A single aspartate gave this site its distinctive feature: a negative charge, carried on a helix beside a stretch of leucines and isoleucines, that formed the only salt bridge with the starting binder. The target was a response regulator transcription factor from Chloroflexota, possibly one domain of the full protein, and the binder was a nanobody of 125 residues. All structures and binding outcomes described here were predicted by computation, and none came from an experiment.

Target sequence: MKKQLRVLIVDDQTRARQSLRALLATYNEIAVIQEAKNGLEALQRIDEYSPDVVFMDVRMPGLDGVNATQLIKQHAPRVKVIVLTMYPDYATGALASGADAFICKGDPPEKLLRTLEKITTDAPQASSGKN

Starting nanobody: QVQLVESGGGSVQAGGSLRLSCAASGSISSLFNVGWFRQAPGKEREGVAALLVRYSATYYADSVKGRFTVSLDNAKNTVYLQMNSLKPEDTALYYCAALNRISFGLLRESGYAYWGQGTQVTVSA

Structure prediction before any mutation:
Amino acid sequence: MKKQLRVLIVDDQTRARQSLRALLATYNEIAVIQEAKNGLEALQRIDEYSPDVVFMDVRMPGLDGVNATQLIKQHAPRVKVIVLTMYPDYATGALASGADAFICKGDPPEKLLRTLEKITTDAPQASSGKN
Amino acid sequence: QVQLVESGGGSVQAGGSLRLSCAASGSISSLFNVGWFRQAPGKEREGVAALLVRYSATYYADSVKGRFTVSLDNAKNTVYLQMNSLKPEDTALYYCAALNRISFGLLRESGYAYWGQGTQVTVSA
């Protein structure tokens, strides 16, 4: 099966983005991996590239990940958002902002890949449409 | 309807600074996006800076990053563009633009509905 996922990694720390990119590159169903260094750049990338999935860090300067997630789900709700952070206390806020999943960065890498597969499986186009 | 009026343009030597102002009719806090665009002679209009008003969050084109700063004065209902270290290639007609709903096209013309008439900035070598 070939799901040609377009993925956006959002984190202000270069090493965090590089680490996540390396993990995601092992997943055969991902066609494109783009990056953003902050919440506003993430919104710009969503406008430009229409990613299927966004991996969103929470604590970033400027527009933080919780506020960015809320904006994404309000404006582009078909975009799946996985919040990924060192800080488990943010889980309630992230899910309340509309995140499709929450993962602590210390979780096993297999959990991230299973979560990605779960939220993208067999409903690639929202037929509820909308515009 | 939102009306926008730019001011503060002028002529300056390379390396100089200018501060542009964008005054809005009505409350600027009711806007989601405020952006600055510019059009050099013979070129297409390009976005240079944007502000998400609600979050006080700013975004810049690479060509102006570190040199230009957007700020907001709610009391004066005005957005500013501080332009430092100006270069001859910054010579352009500068426009303020706004939208009273969210758009992710921060530096794209299609992300904005309301436009000012522009103010000229000229940077001499």

Residues are numbered sequentially along each chain, not by an antibody numbering scheme. The aspartate was the target's D47. In the starting model, the nanobody's CDR2 lay against the target's L40, E41, Q44, L63, N67 and L71, while CDR3 reached from L40 and Q44 across L43, I46 and D47 to L71, I72 and H75. Every design was made from the running best and compared with it, and its edits were carried forward only if it became the new running best.

The first design changed R to Q at position 108 of the binder, the CDR3 arginine that paired with the target's D47. Predicted affinity decreased sharply, and the edit was dropped. The variant could not be placed on the target with confidence. Glutamine can donate hydrogen bonds but has no charge, which suggested that the attraction to D47 helped anchor the loop.

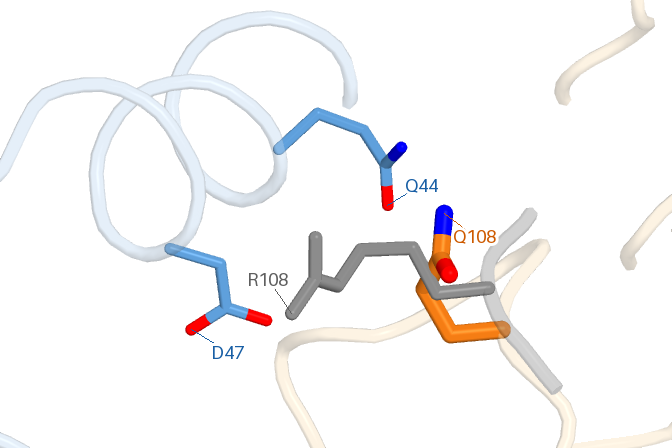
R to Q at binder position 108 beside the target's Q44 and D47, with the old side chain in gray, the new one in orange and target residues in blue. Here and below, any dashes link polar atoms that lie close in one sampled model; some don't hold up in repeat predictions, and the text doesn't count them.

The second design combined Y to S at position 55 with I to E at position 102. The binder's Y55 had rested on the target's L63, N67 and L71, and its I102 on L71 and H75. The pair brought a large predicted loss and was discarded. No reliable binding arrangement emerged. Serine removed an aromatic surface and glutamate put a charge next to a leucine, so either could have been responsible.

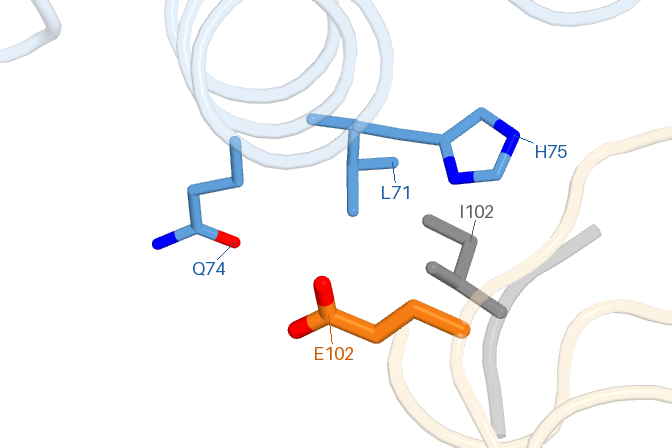
I to E at binder position 102, laid onto the earlier design's pose, with the target's L71, Q74 and H75.

Next came L to I at position 107, where the CDR3 leucine only grazed the target's Q44. This edit was expected to enhance affinity, and the design became the running best. The isoleucine touched Q44 just as lightly, so the contacts did not explain the gain. Its branch near the backbone may have favored a suitable loop shape.

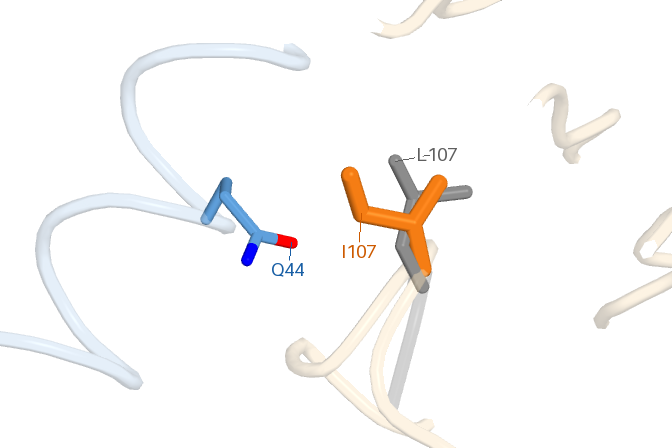
L to I at binder position 107, near the target's Q44.

In CDR2, the following design changed T to A at position 58, a residue in marginal contact with the target's L40. Predicted affinity increased, and A58 was carried forward with I107. Alanine kept the same faint contact. Any benefit was probably indirect, perhaps through the binder's flanking A57 and Y59, which both lay against L40.

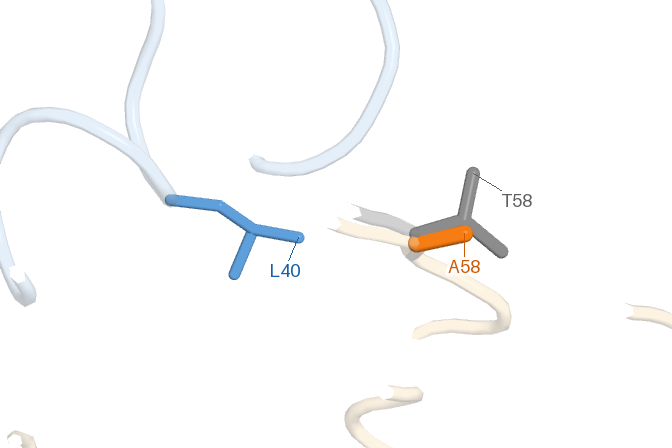
T to A at binder position 58, near the target's L40.

Another design changed I to Y at position 102, where the isoleucine now leaned on the target's H75. The substitution was expected to hurt considerably and was not kept. The model gave no trustworthy placement for the complex. Tyrosine is longer and more polar than isoleucine, and the position may have required a closer aliphatic fit.

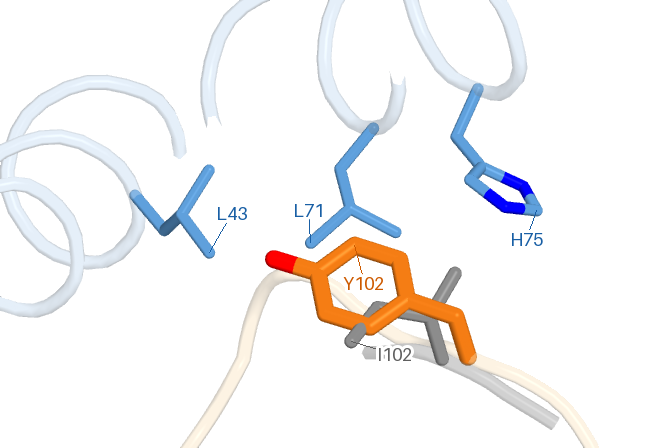
I to Y at binder position 102, with the target's L43, L71 and H75.

The design with L to I at position 106 altered a CDR3 residue that sat against the target's L40 and hydrogen-bonded through its backbone to Q44. The result was a predicted loss, so leucine stayed. Yet I106 preserved both interactions and added packing on Q44, while the binder's A57 reached the target's L63 and its I107 settled against Q44. These additions left the loss unexplained, and showed that a design with more contacts need not be favored.

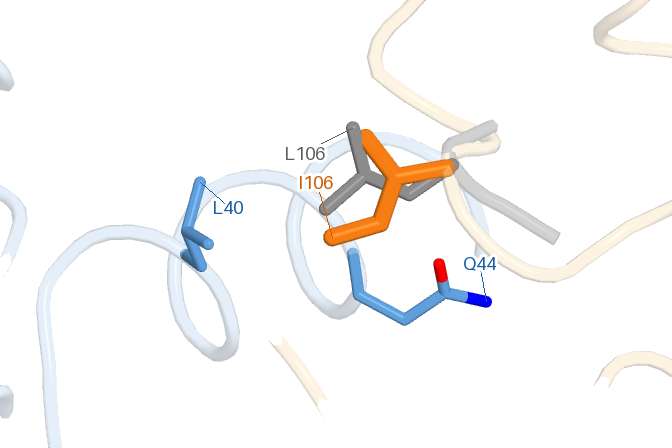
L to I at binder position 106, with the target's L40 and Q44.

The edit Y to H at position 55 replaced the CDR2 ring that covered the target's L63, N67 and L71. Predicted affinity was essentially unchanged, and the running best kept its tyrosine. Histidine met the same target residues, suggesting that a smaller flat ring could serve here and that the tyrosine hydroxyl was dispensable.

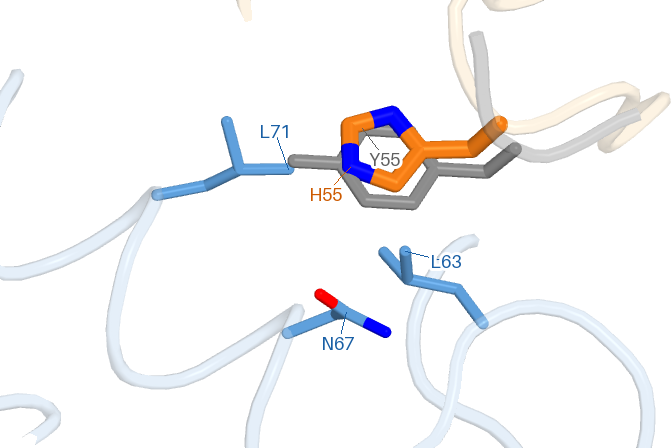
Y to H at binder position 55, against the target's L63, N67 and L71.

The salt bridge to the target's D47 was the subject of the next design, R to K at position 108. This was expected neither to help nor to hurt, and arginine was retained. Lysine formed the bridge as well. Set beside the glutamine variant, this implied that positive charge mattered more than the particular shape of arginine's guanidinium group.

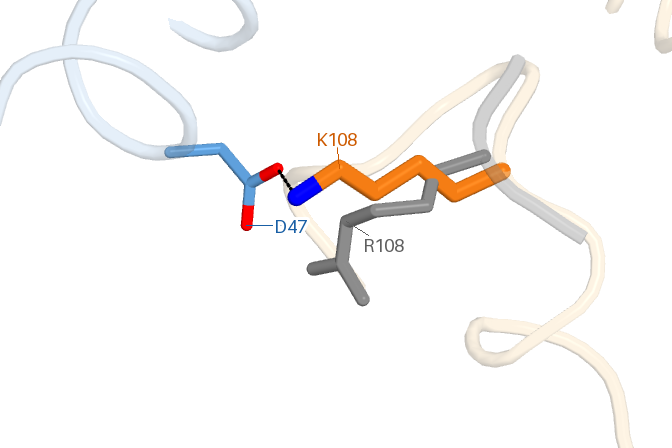
R to K at binder position 108, facing the target's D47.

A further design changed Y to E at position 59, where the CDR2 tyrosine spanned the target's L40, E41 and Q44. A steep predicted loss followed, and the edit was set aside. The binding arrangement became uncertain. Glutamate probably lacked the broad surface needed to cover these residues, and its charge may also have been repelled by E41.

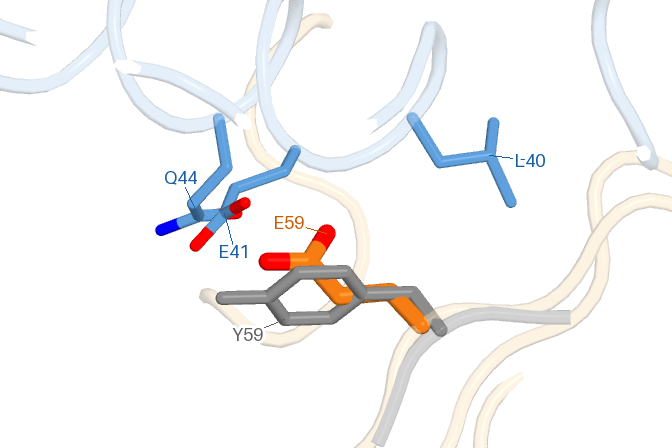
Y to E at binder position 59, laid onto the earlier design's pose, with the target's L40, E41 and Q44.

Nearby, A to E at position 57 replaced a small side chain in contact with the target's L40. There was no clear predicted gain or loss, and alanine remained. E57 still touched L40 and extended to G62 in a target loop. This position seemed to have room for a longer, charged residue, perhaps because the carboxylate could stay exposed to solvent.

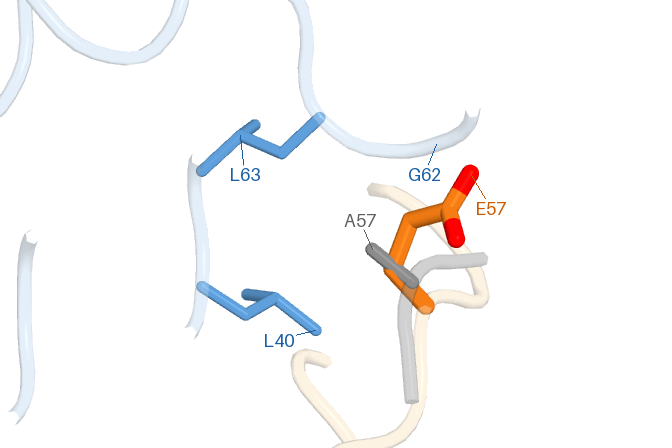
A to E at binder position 57, with the target's L40, G62 and L63.

In CDR3, G to Y at position 105 put a ring where glycine had only brushed the target's Q44 and D47. The edit was expected to reduce affinity and was not adopted. Y105 lay against D47, and the target's Q44 gained a hydrogen bond from the binder's Y59 and packing from its L106. However, the backbone hydrogen bond from L106 to Q44 and the salt bridge from R108 to D47 both disappeared. The ring had apparently displaced interactions worth more than those it created.

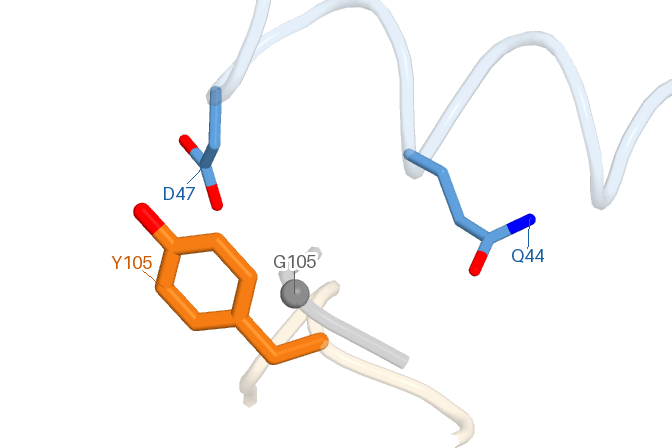
G to Y at binder position 105, with the target's Q44 and D47.

The next design changed I to Y at position 107, whose isoleucine lightly touched the target's Q44. Predicted affinity decreased markedly, and I107 was kept. No dependable model of the complex was obtained. Since leucine and isoleucine had both been accommodated, the larger ring may have disturbed the loop between the binder's L106 and R108.

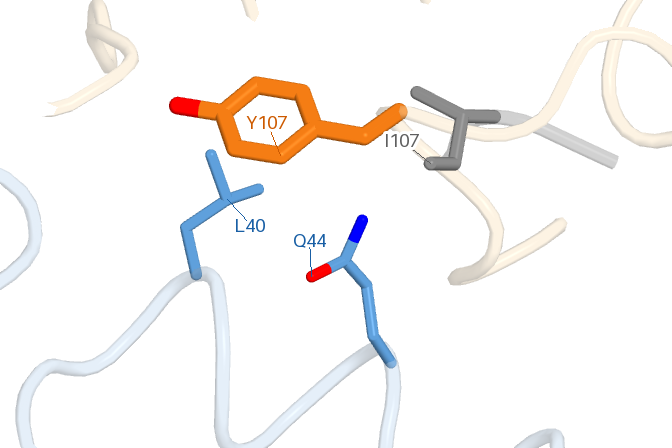
I to Y at binder position 107, with the target's L40 and Q44.

The edit L to I at position 99 involved a CDR3 residue with no lasting contact with the target. It gave a predicted gain and joined the running best. I99 also stayed clear of the target, but the binder's F32 in CDR1 now met the target's L71, and its I102 met Q74. A shift in packing within the nanobody may have repositioned these loops.

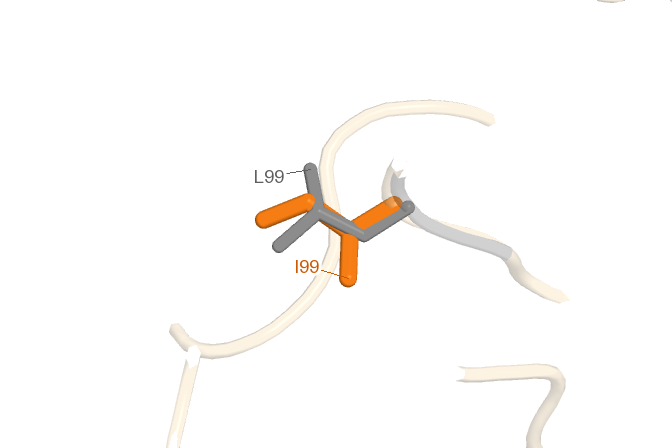
L to I at binder position 99, with no target residue near enough to be drawn.

The following design changed I to V at position 102, where the side chain by then touched the target's Q74 and H75. This was expected to hurt, and isoleucine was left in place. Valine held on to H75 but lost Q74, presumably because it is one carbon shorter. Together with the tyrosine result, this pointed to a narrow preference in size and shape.

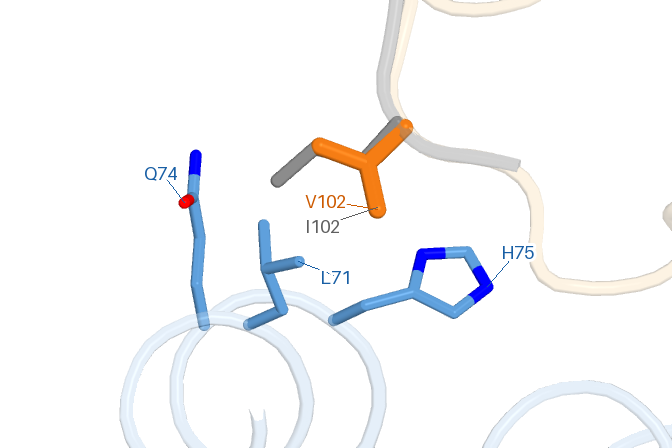
I to V at binder position 102, with the target's L71, Q74 and H75.

One design paired N to S at position 33 in CDR1 with A to D at position 113 in CDR3. Neither original residue engaged the target consistently. Predicted affinity increased, and both edits entered the running best. The new residues likewise made no stable contact, but the binder's I102 now pressed on the target's L71, and its L106 on Q44. The effect was probably transmitted through the loops and could not be assigned to either edit alone.

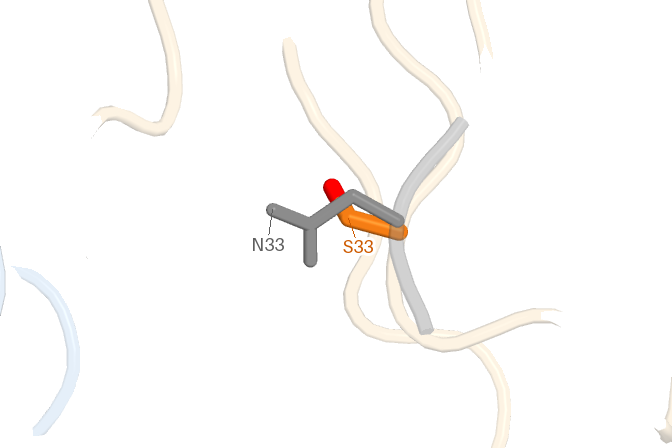
N to S at binder position 33, with no target residue near enough to be drawn.

Another pairing was Y to N at position 59 with I to H at position 102. The binder's Y59 had covered the target's L40, E41 and Q44, while its I102 lay along L71, Q74 and H75 and made a backbone hydrogen bond to H75. Together the edits were expected to reduce affinity greatly, and neither was kept. The variant found no convincing position on the target. Each edit replaced a largely nonpolar surface with a more polar one, at a position already shown to be sensitive, so their shares could not be separated.

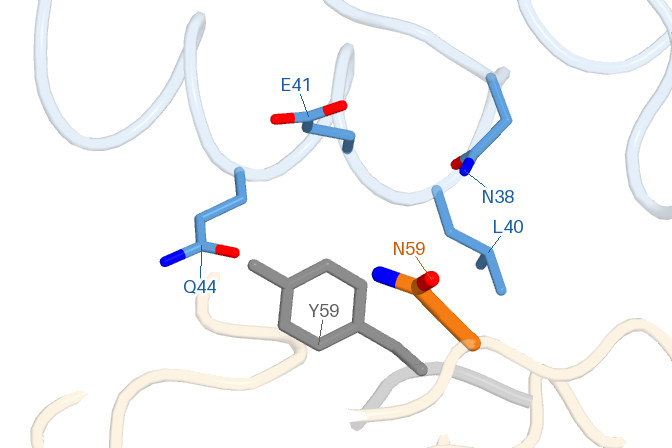
Y to N at binder position 59, with the target's N38, L40, E41 and Q44.

The edit E to V at position 109 removed a CDR3 charge that had no regular partner on the target. Predicted affinity held about level, and glutamate stayed. Valine made no lasting contact either, consistent with a side chain outside the interface.

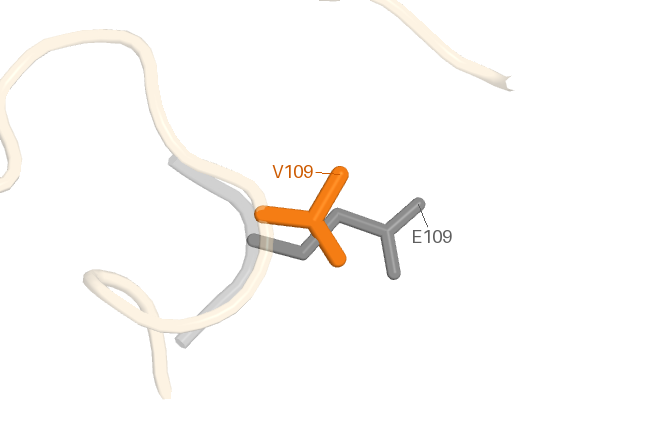
E to V at binder position 109, with no target residue near enough to be drawn.

The best design overall carried N to S at position 33, T to A at position 58, L to I at positions 99 and 107, and A to D at position 113. It showed a large predicted gain over the starting nanobody, and its interface was modelled with confidence.

Final nanobody: QVQLVESGGGSVQAGGSLRLSCAASGSISSLFSVGWFRQAPGKEREGVAALLVRYSAAYYADSVKGRFTVSLDNAKNTVYLQMNSLKPEDTALYYCAAINRISFGLIRESGYDYWGQGTQVTVSA

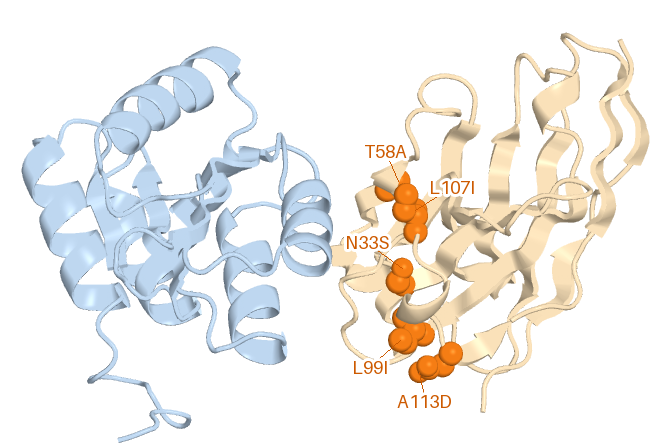
The whole final complex, with the target in pale blue, the binder in pale orange and the side chains that differ from the start as orange spheres.

For this target, the predictions favored a broad, mostly nonpolar contact secured by a positive charge, arginine or lysine at binder position 108, opposite the target's D47. In CDR3 they favored isoleucine at 102 against the target's L71, Q74 and H75, and leucine at 106 against L40 and Q44, each with a backbone hydrogen bond. The binder's F104 lay among the target's L43, I46, D47, L71, I72 and H75, although it was never varied, and neither were the binder's F32 on L71 or L52 on L40. In CDR2 the predictions favored tyrosine at 59 over the target's L40, E41 and Q44, and accepted tyrosine or histidine at 55 over L63, N67 and L71. They argued against removing the charge at 108, placing an acid at 59, shortening or enlarging the side chain at 102, and introducing a bulky ring at 105 or 107. Every predicted gain came from modest edits at the edge of the interface or away from it, with the main contact residues left intact.